# Antibody mutations at an interface with acyl carrier protein

The starting design was an antibody Fv set against the helices and connecting loops of its target, acyl carrier protein. All structures and outcomes here are computed predictions, and experiments might show something different.

Target sequence: MFDKIAEIIASQLRADQADITEDTNVMEDLGADSLDVVEILMAIEENFGVSVSDDEIPNLKTVRDIVEYVESNM

Starting design: VH: QVKLQQSGAEFVKAGASVKLSCKTSGYTFTSLIIHWVKQSPGQGLEWIGEIKAKNGLKNYNQKFKGKATLTVDKSSSTAYMHLNSLTSEDSAVYYCTSQKRGISSWGQGTTVTVSS VL: DIELTQSPLSLPVSLGDQASISCTSSQSLDDEYVSTRFHWYLQKPGQSPKLLIYTVSNRFSGVPDRFSGSGSGTDFTLKISRVEAADLGIYFCSQSYGTTDTFGGGTKLEIK

Residues are numbered sequentially along each chain, not by an antibody scheme. Target R14 sat between the antibody's chains, forming salt bridges with heavy-chain E50 and light-chain D101 and hydrogen bonds with the CDR-L3 backbone. In CDR-L1, light-chain Y33 rested against target K4, E7, I8 and N47. In CDR-H2, heavy-chain K52 hydrogen-bonded to the backbone of target L13 and L30. In CDR-H3, heavy-chain K100 and R101 faced an acidic patch comprising target D33, D36 and E39.

## 1. Heavy-chain 100, light-chain 99 and 100

The variant combined K to R at heavy-chain position 100, T to Y at light-chain position 99 and T to W at light-chain position 100. Predicted binding was much weaker than for the starting design, which remained the incumbent, or best so far.

Heavy-chain K100 had paired with target D36, and light-chain T99 had contacted target R14 and A15. The variant could not be placed reliably, perhaps because adjacent aromatic rings crowded that loop.

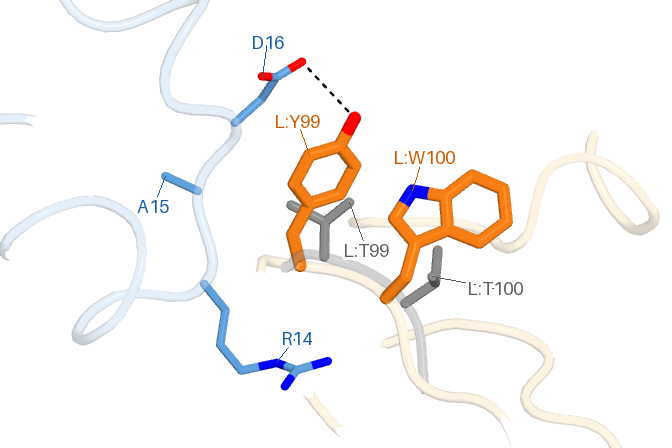
Light-chain T to Y at 99 and T to W at 100, with old side chains gray, new ones orange and target R14, A15 and D16 blue. Here and below, any dashes link polar atoms that lie close in one sampled model; the description keeps to bonds found in a majority of the models.

## 2. Heavy-chain 31 and 101, light-chain 101

S to D at heavy-chain position 31, R to H at heavy-chain position 101 and D to S at light-chain position 101 were together predicted to improve binding. This became the incumbent.

Heavy-chain H101 replaced arginine's salt bridges to target D33, D36 and E39 with hydrogen bonds, and light-chain S101 made the same exchange at target R14. Heavy-chain N55 gained bonds to the backbone of target E28 and D29, as did light-chain R37 to that of target Q12. A better polar fit may have outweighed placing acidic heavy-chain D31 against target D33.

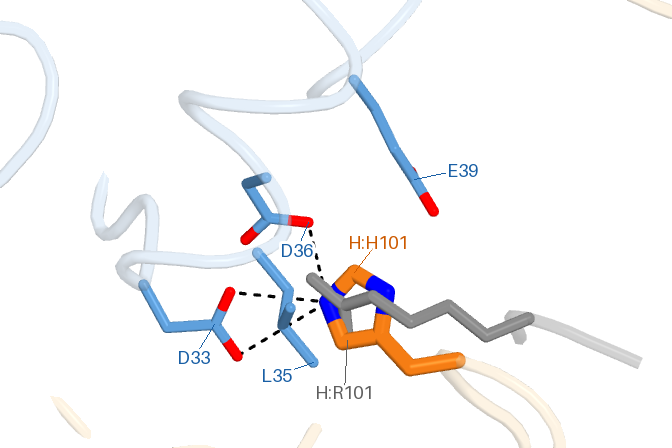
Heavy-chain R to H at 101, beside target D33, L35, D36 and E39.

## 3. Light-chain 98 and 99

With light-chain G to I at position 98 and T to N at position 99, predicted binding was far weaker, and the incumbent stood.

Both original residues had hydrogen-bonded to target R14 through their backbones. No dependable structure emerged, but glycine allows backbone angles that branched isoleucine resists, so the loop may have lost its shape.

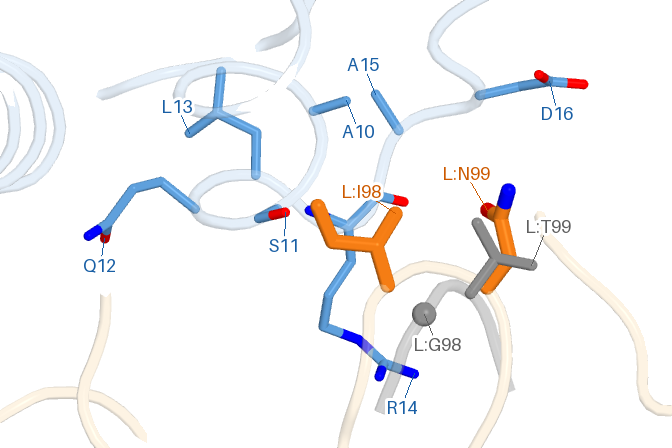
Light-chain G to I at 98 and T to N at 99, overlaid on the earlier pose near target A10 through D16.

## 4. Heavy-chain 55, light-chain 33

N to M at heavy-chain position 55 and Y to R at light-chain position 33 were predicted to impair binding greatly. Neither was kept.

Methionine touched target D29 but lost asparagine's bonds to the target backbone. Arginine gained a salt bridge to target E7 and bonds to target S11 and Q12, while losing contact with target N47. The new interactions apparently did not repay the losses.

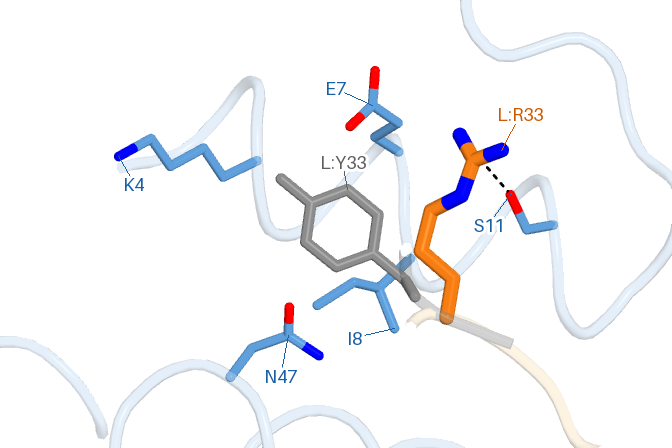
Light-chain Y to R at 33, among target K4, E7, I8, S11 and N47.

## 5. Heavy-chain 33, light-chain 96

I to V at heavy-chain position 33 came with S to G at light-chain position 96. Predicted binding was stronger, and both entered the incumbent.

Heavy-chain 33 had no persistent target contact before or after, and light-chain 96 kept its backbone bond to target R14. Elsewhere, light-chain Y33 gained a hydrogen bond to target E7 and light-chain T99 settled against target R14, while heavy-chain H101 lost its bond to target E39. Any benefit from the smaller residues was probably indirect.

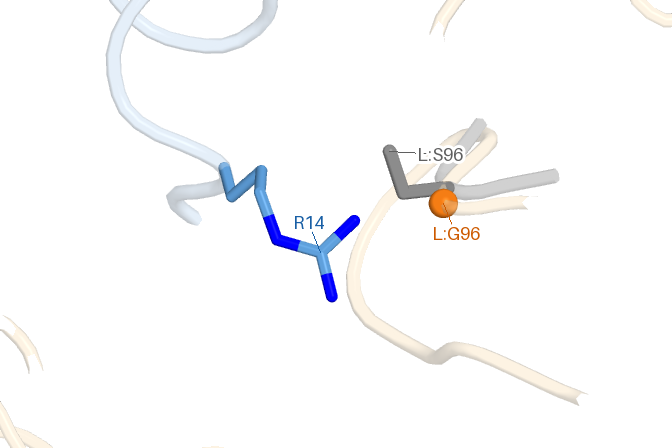
Light-chain S to G at 96, beside target R14.

## 6. Light-chain 33 and 96

Light-chain Y to R at position 33 and G to N at position 96 made predicted binding much weaker, and both were dropped.

Tyrosine had lain across target K4, E7, I8, S11 and N47, while glycine adjoined target R14. The new arrangement was uncertain, although a second setback involving this arginine suggested that the ring mattered.

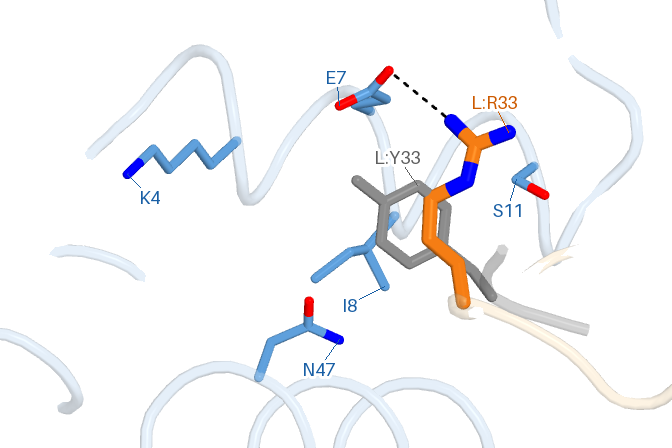
Light-chain Y to R at 33, facing target K4, E7, I8, S11 and N47.

## 7. Light-chain 33 and 97

Y to Q at both light-chain positions 33 and 97 was predicted to impair binding, leaving the incumbent in place.

Light-chain Q33 still touched target E7 and I8 and bonded to target S11 and Q12, but no longer reached target K4 or N47. Light-chain 97 only grazed target R14 in either form, making position 33 the likelier cause.

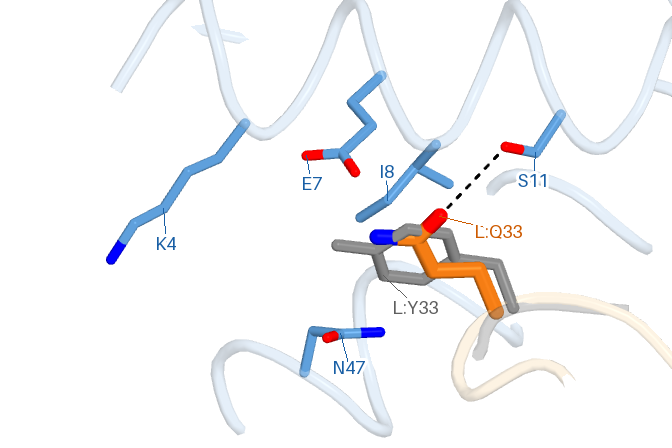
Light-chain Y to Q at 33, near target K4, E7, I8, S11 and N47.

## 8. Heavy-chain 52, light-chain 96 and 97

K to V at heavy-chain position 52 joined light-chain G to Y at position 96 and Y to F at position 97. Predicted binding was far weaker, and the variant was discarded.

Valine's side chain cannot reproduce lysine's hydrogen bonds to target L13 and L30, and tyrosine may have crowded target R14. Without a trustworthy structure, both explanations remained tentative.

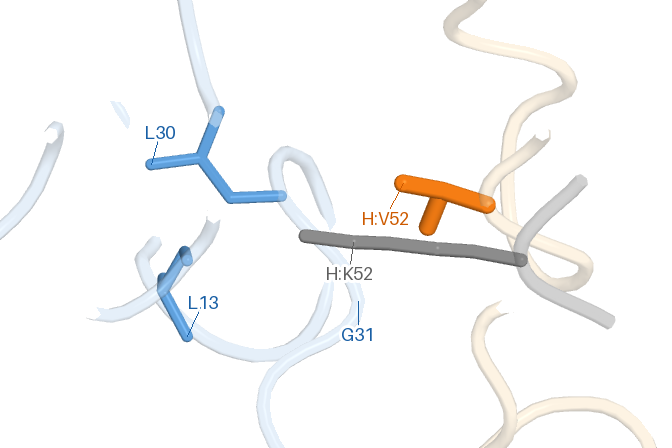
Heavy-chain K to V at 52, beside target L13, L30 and G31.

## 9. Heavy-chain 31, 52 and 57

Heavy-chain D to N at position 31, K to E at position 52 and L to Y at position 57 were predicted to impair binding severely. The incumbent stayed.

The complex was too uncertain to assign contacts. Asparagine should have relieved repulsion from target D33, but glutamate would suit backbone carbonyls poorly compared with lysine. Tyrosine also added bulk where leucine had met target L30.

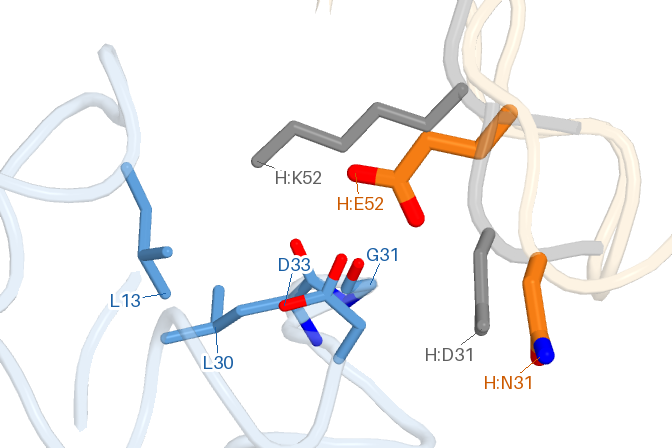
Heavy-chain K to E at 52 and D to N at 31, overlaid on the earlier pose near target L13, L30, G31 and D33.

## 10. Heavy-chain 59, light-chain 33 and 101

This variant carried N to F at heavy-chain position 59, with light-chain Y to D at position 33 and S to E at position 101. Predicted binding was much weaker, so none carried forward.

No reliable placement was found. Phenylalanine lacks the polar group with which asparagine could bond to target R14's backbone, aspartate may have repelled target E7, and glutamate needed more room than serine beside target R14.

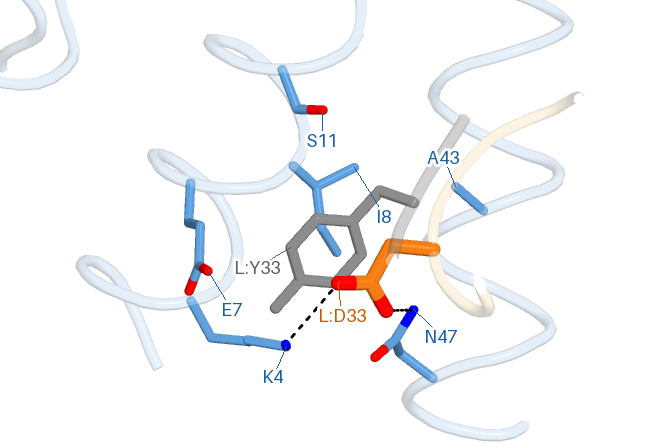
Light-chain Y to D at 33, among target K4, E7, I8, S11, A43 and N47.

## 11. Heavy-chain 28, 52 and 54

Heavy-chain T to P at position 28, K to Y at position 52 and K to G at position 54 gave far weaker predicted binding. The incumbent held.

Heavy-chain T28 had made no lasting contact, K52 had bonded to the target backbone, and K54 had leaned on target G31. Proline and glycine can alter loop shape, but the uncertain structure left the cause unresolved.

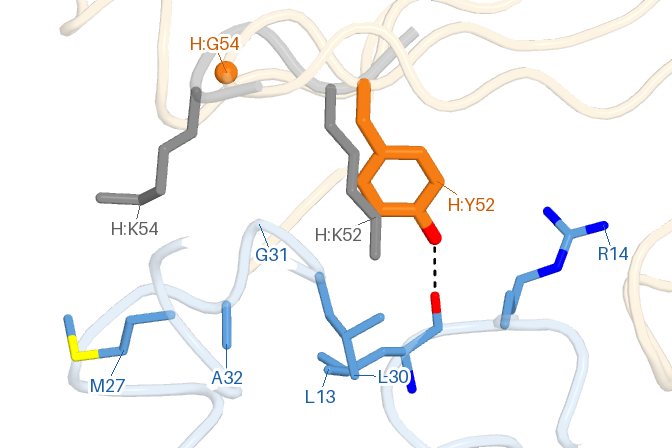
Heavy-chain K to Y at 52 and K to G at 54, near target L13, L30, G31 and A32.

## 12. Heavy-chain 50 and 100

Heavy-chain E to K at position 50 and K to H at position 100 were predicted to impair binding sharply and were set aside.

Glutamate had formed a salt bridge with target R14, and lysine with target D33 and D36. Reversing one charge and largely neutralizing the other plausibly broke these pairings, though no dependable structure was obtained.

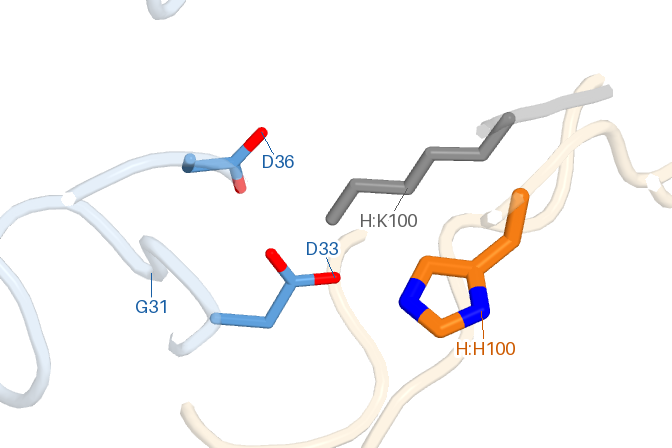
Heavy-chain K to H at 100, overlaid on the earlier pose beside target G31, D33 and D36.

## 13. Heavy-chain 54 and 100, light-chain 34

Heavy-chain K to L at position 54 and K to N at position 100 accompanied V to S at light-chain position 34. Predicted binding was weaker, and the incumbent remained.

Leucine preserved contact with target G31, while serine traded valine's packing for a hydrogen bond to target S11. Asparagine lost the salt bridges to target D33 and D36 without replacing them, possibly the main cost.

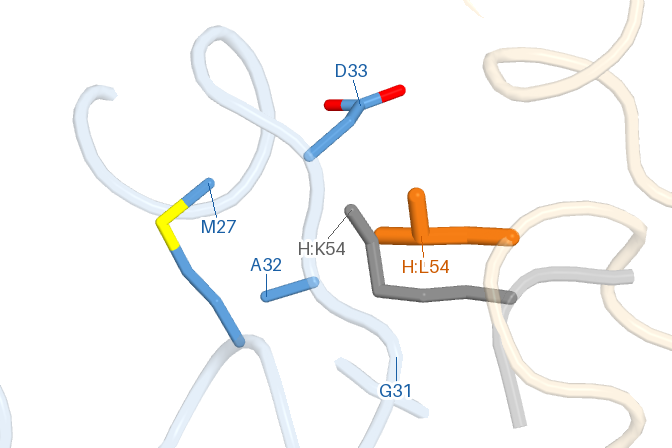
Heavy-chain K to L at 54, beside target M27, G31, A32 and D33.

## 14. Heavy-chain 52, light-chain 37

K to R at heavy-chain position 52 and R to Y at light-chain position 37 weakened predicted binding. Neither was retained.

Heavy-chain R52 gained a salt bridge to target D36. However, light-chain Y37 bonded only to target S11, where arginine had held the backbone of target S11 and Q12, and heavy-chain N55 lost its bonds to target E28 and D29. Those backbone interactions may have mattered more than the added charge pair.

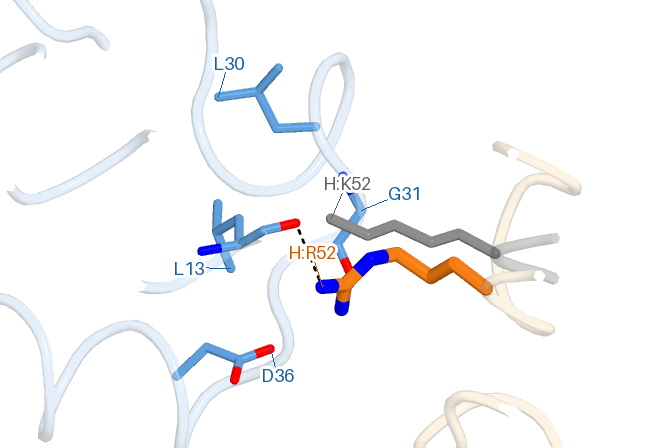
Heavy-chain K to R at 52, near target L13, L30, G31 and D36.

## 15. Light-chain 34, 96 and 99

Light-chain V to I at position 34, G to P at position 96 and T to L at position 99 were predicted to impair binding, so the incumbent continued.

Proline kept the backbone bond to target R14, and leucine spread across target R14, A15 and D16. Yet isoleucine lost contact with target Q12, and light-chain Y33 lost its bond to target E7, suggesting that the added bulk disturbed the neighboring fit.

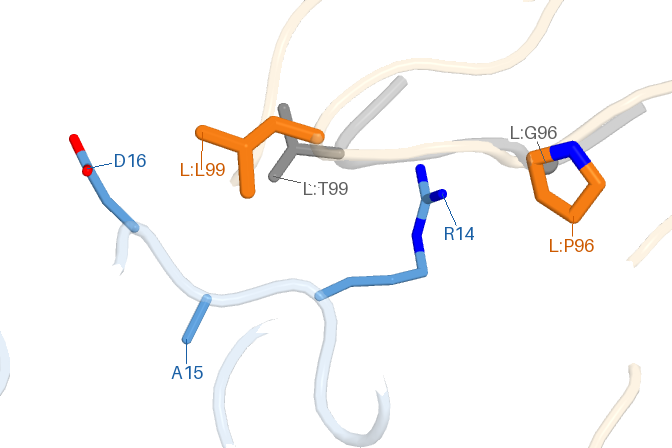
Light-chain T to L at 99 and G to P at 96, beside target R14, A15 and D16.

## 16. Heavy-chain 52 and 57

With heavy-chain K to Y at position 52 and L to R at position 57, predicted binding was stronger. The variant became the incumbent.

Tyrosine kept lysine's bond to the backbone of target L13, lost that to target L30 and rested on target G31. Arginine preserved leucine's packing against target L30, reached target A15 and bonded to the backbone of target L13, R14 and L30. The same tyrosine had appeared in variant 11, so the accompanying mutations seemed decisive; here arginine may have taken over part of lysine's role.

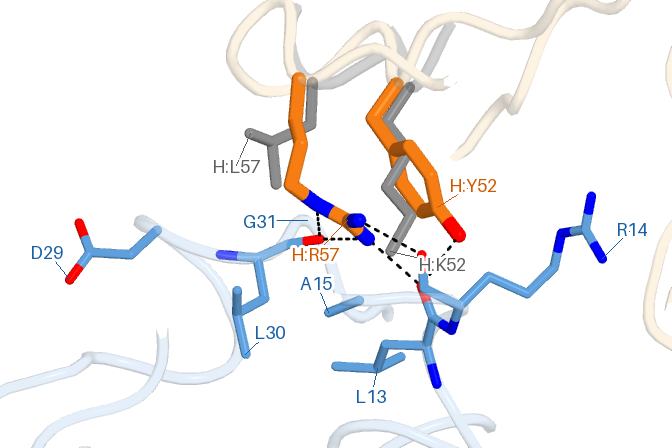
Heavy-chain L to R at 57 and K to Y at 52, near target L13, R14, A15, L30 and G31.

## What the predictions favor

Variant 16 was the best overall, with far stronger predicted binding than the start. It accumulated heavy-chain D31, V33, Y52, R57 and H101, and light-chain G96 and S101.

Final design: VH: QVKLQQSGAEFVKAGASVKLSCKTSGYTFTDLVIHWVKQSPGQGLEWIGEIYAKNGRKNYNQKFKGKATLTVDKSSSTAYMHLNSLTSEDSAVYYCTSQKHGISSWGQGTTVTVSS VL: DIELTQSPLSLPVSLGDQASISCTSSQSLDDEYVSTRFHWYLQKPGQSPKLLIYTVSNRFSGVPDRFSGSGSGTDFTLKISRVEAADLGIYFCSQGYGTTSTFGGGTKLEIK

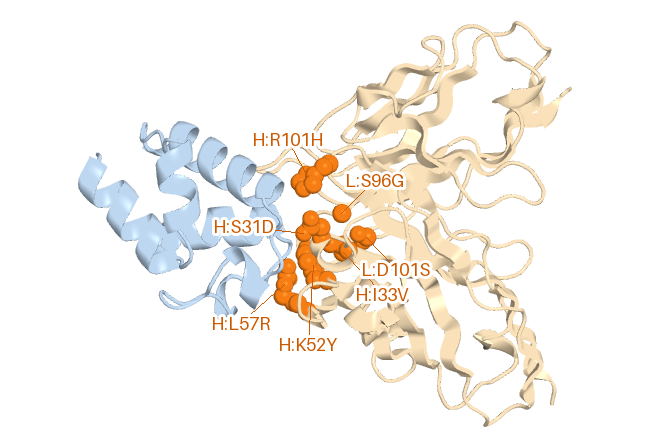
The final complex, with the target pale blue, the antibody pale orange and side chains differing from the start as orange spheres.

Around target R14, the predictions favor acidic heavy-chain E50, small polar light-chain S101, and a compact CDR-L3 with glycines at 96 and 98 offering backbone hydrogen bonds. Along the target's first helix, they favor light-chain Y33, which combines broad packing with hydrogen bonding, supported by light-chain V34 and R37.

The exposed backbone around target L13, R14 and E28 to L30 suits hydrogen-bond donors, supplied by heavy-chain Y52, N55, R57 and N59. Target D33 and D36 suit positive heavy-chain K100 beside polar H101, which also covers target L35.

The predictions argue against bulkier residues in CDR-L3, replacing light-chain Y33, removing the charges at heavy-chain 50 and 100, and sacrificing bonds to the target backbone for extra salt bridges. Because every variant combined mutations, these preferences for individual positions remain inferences.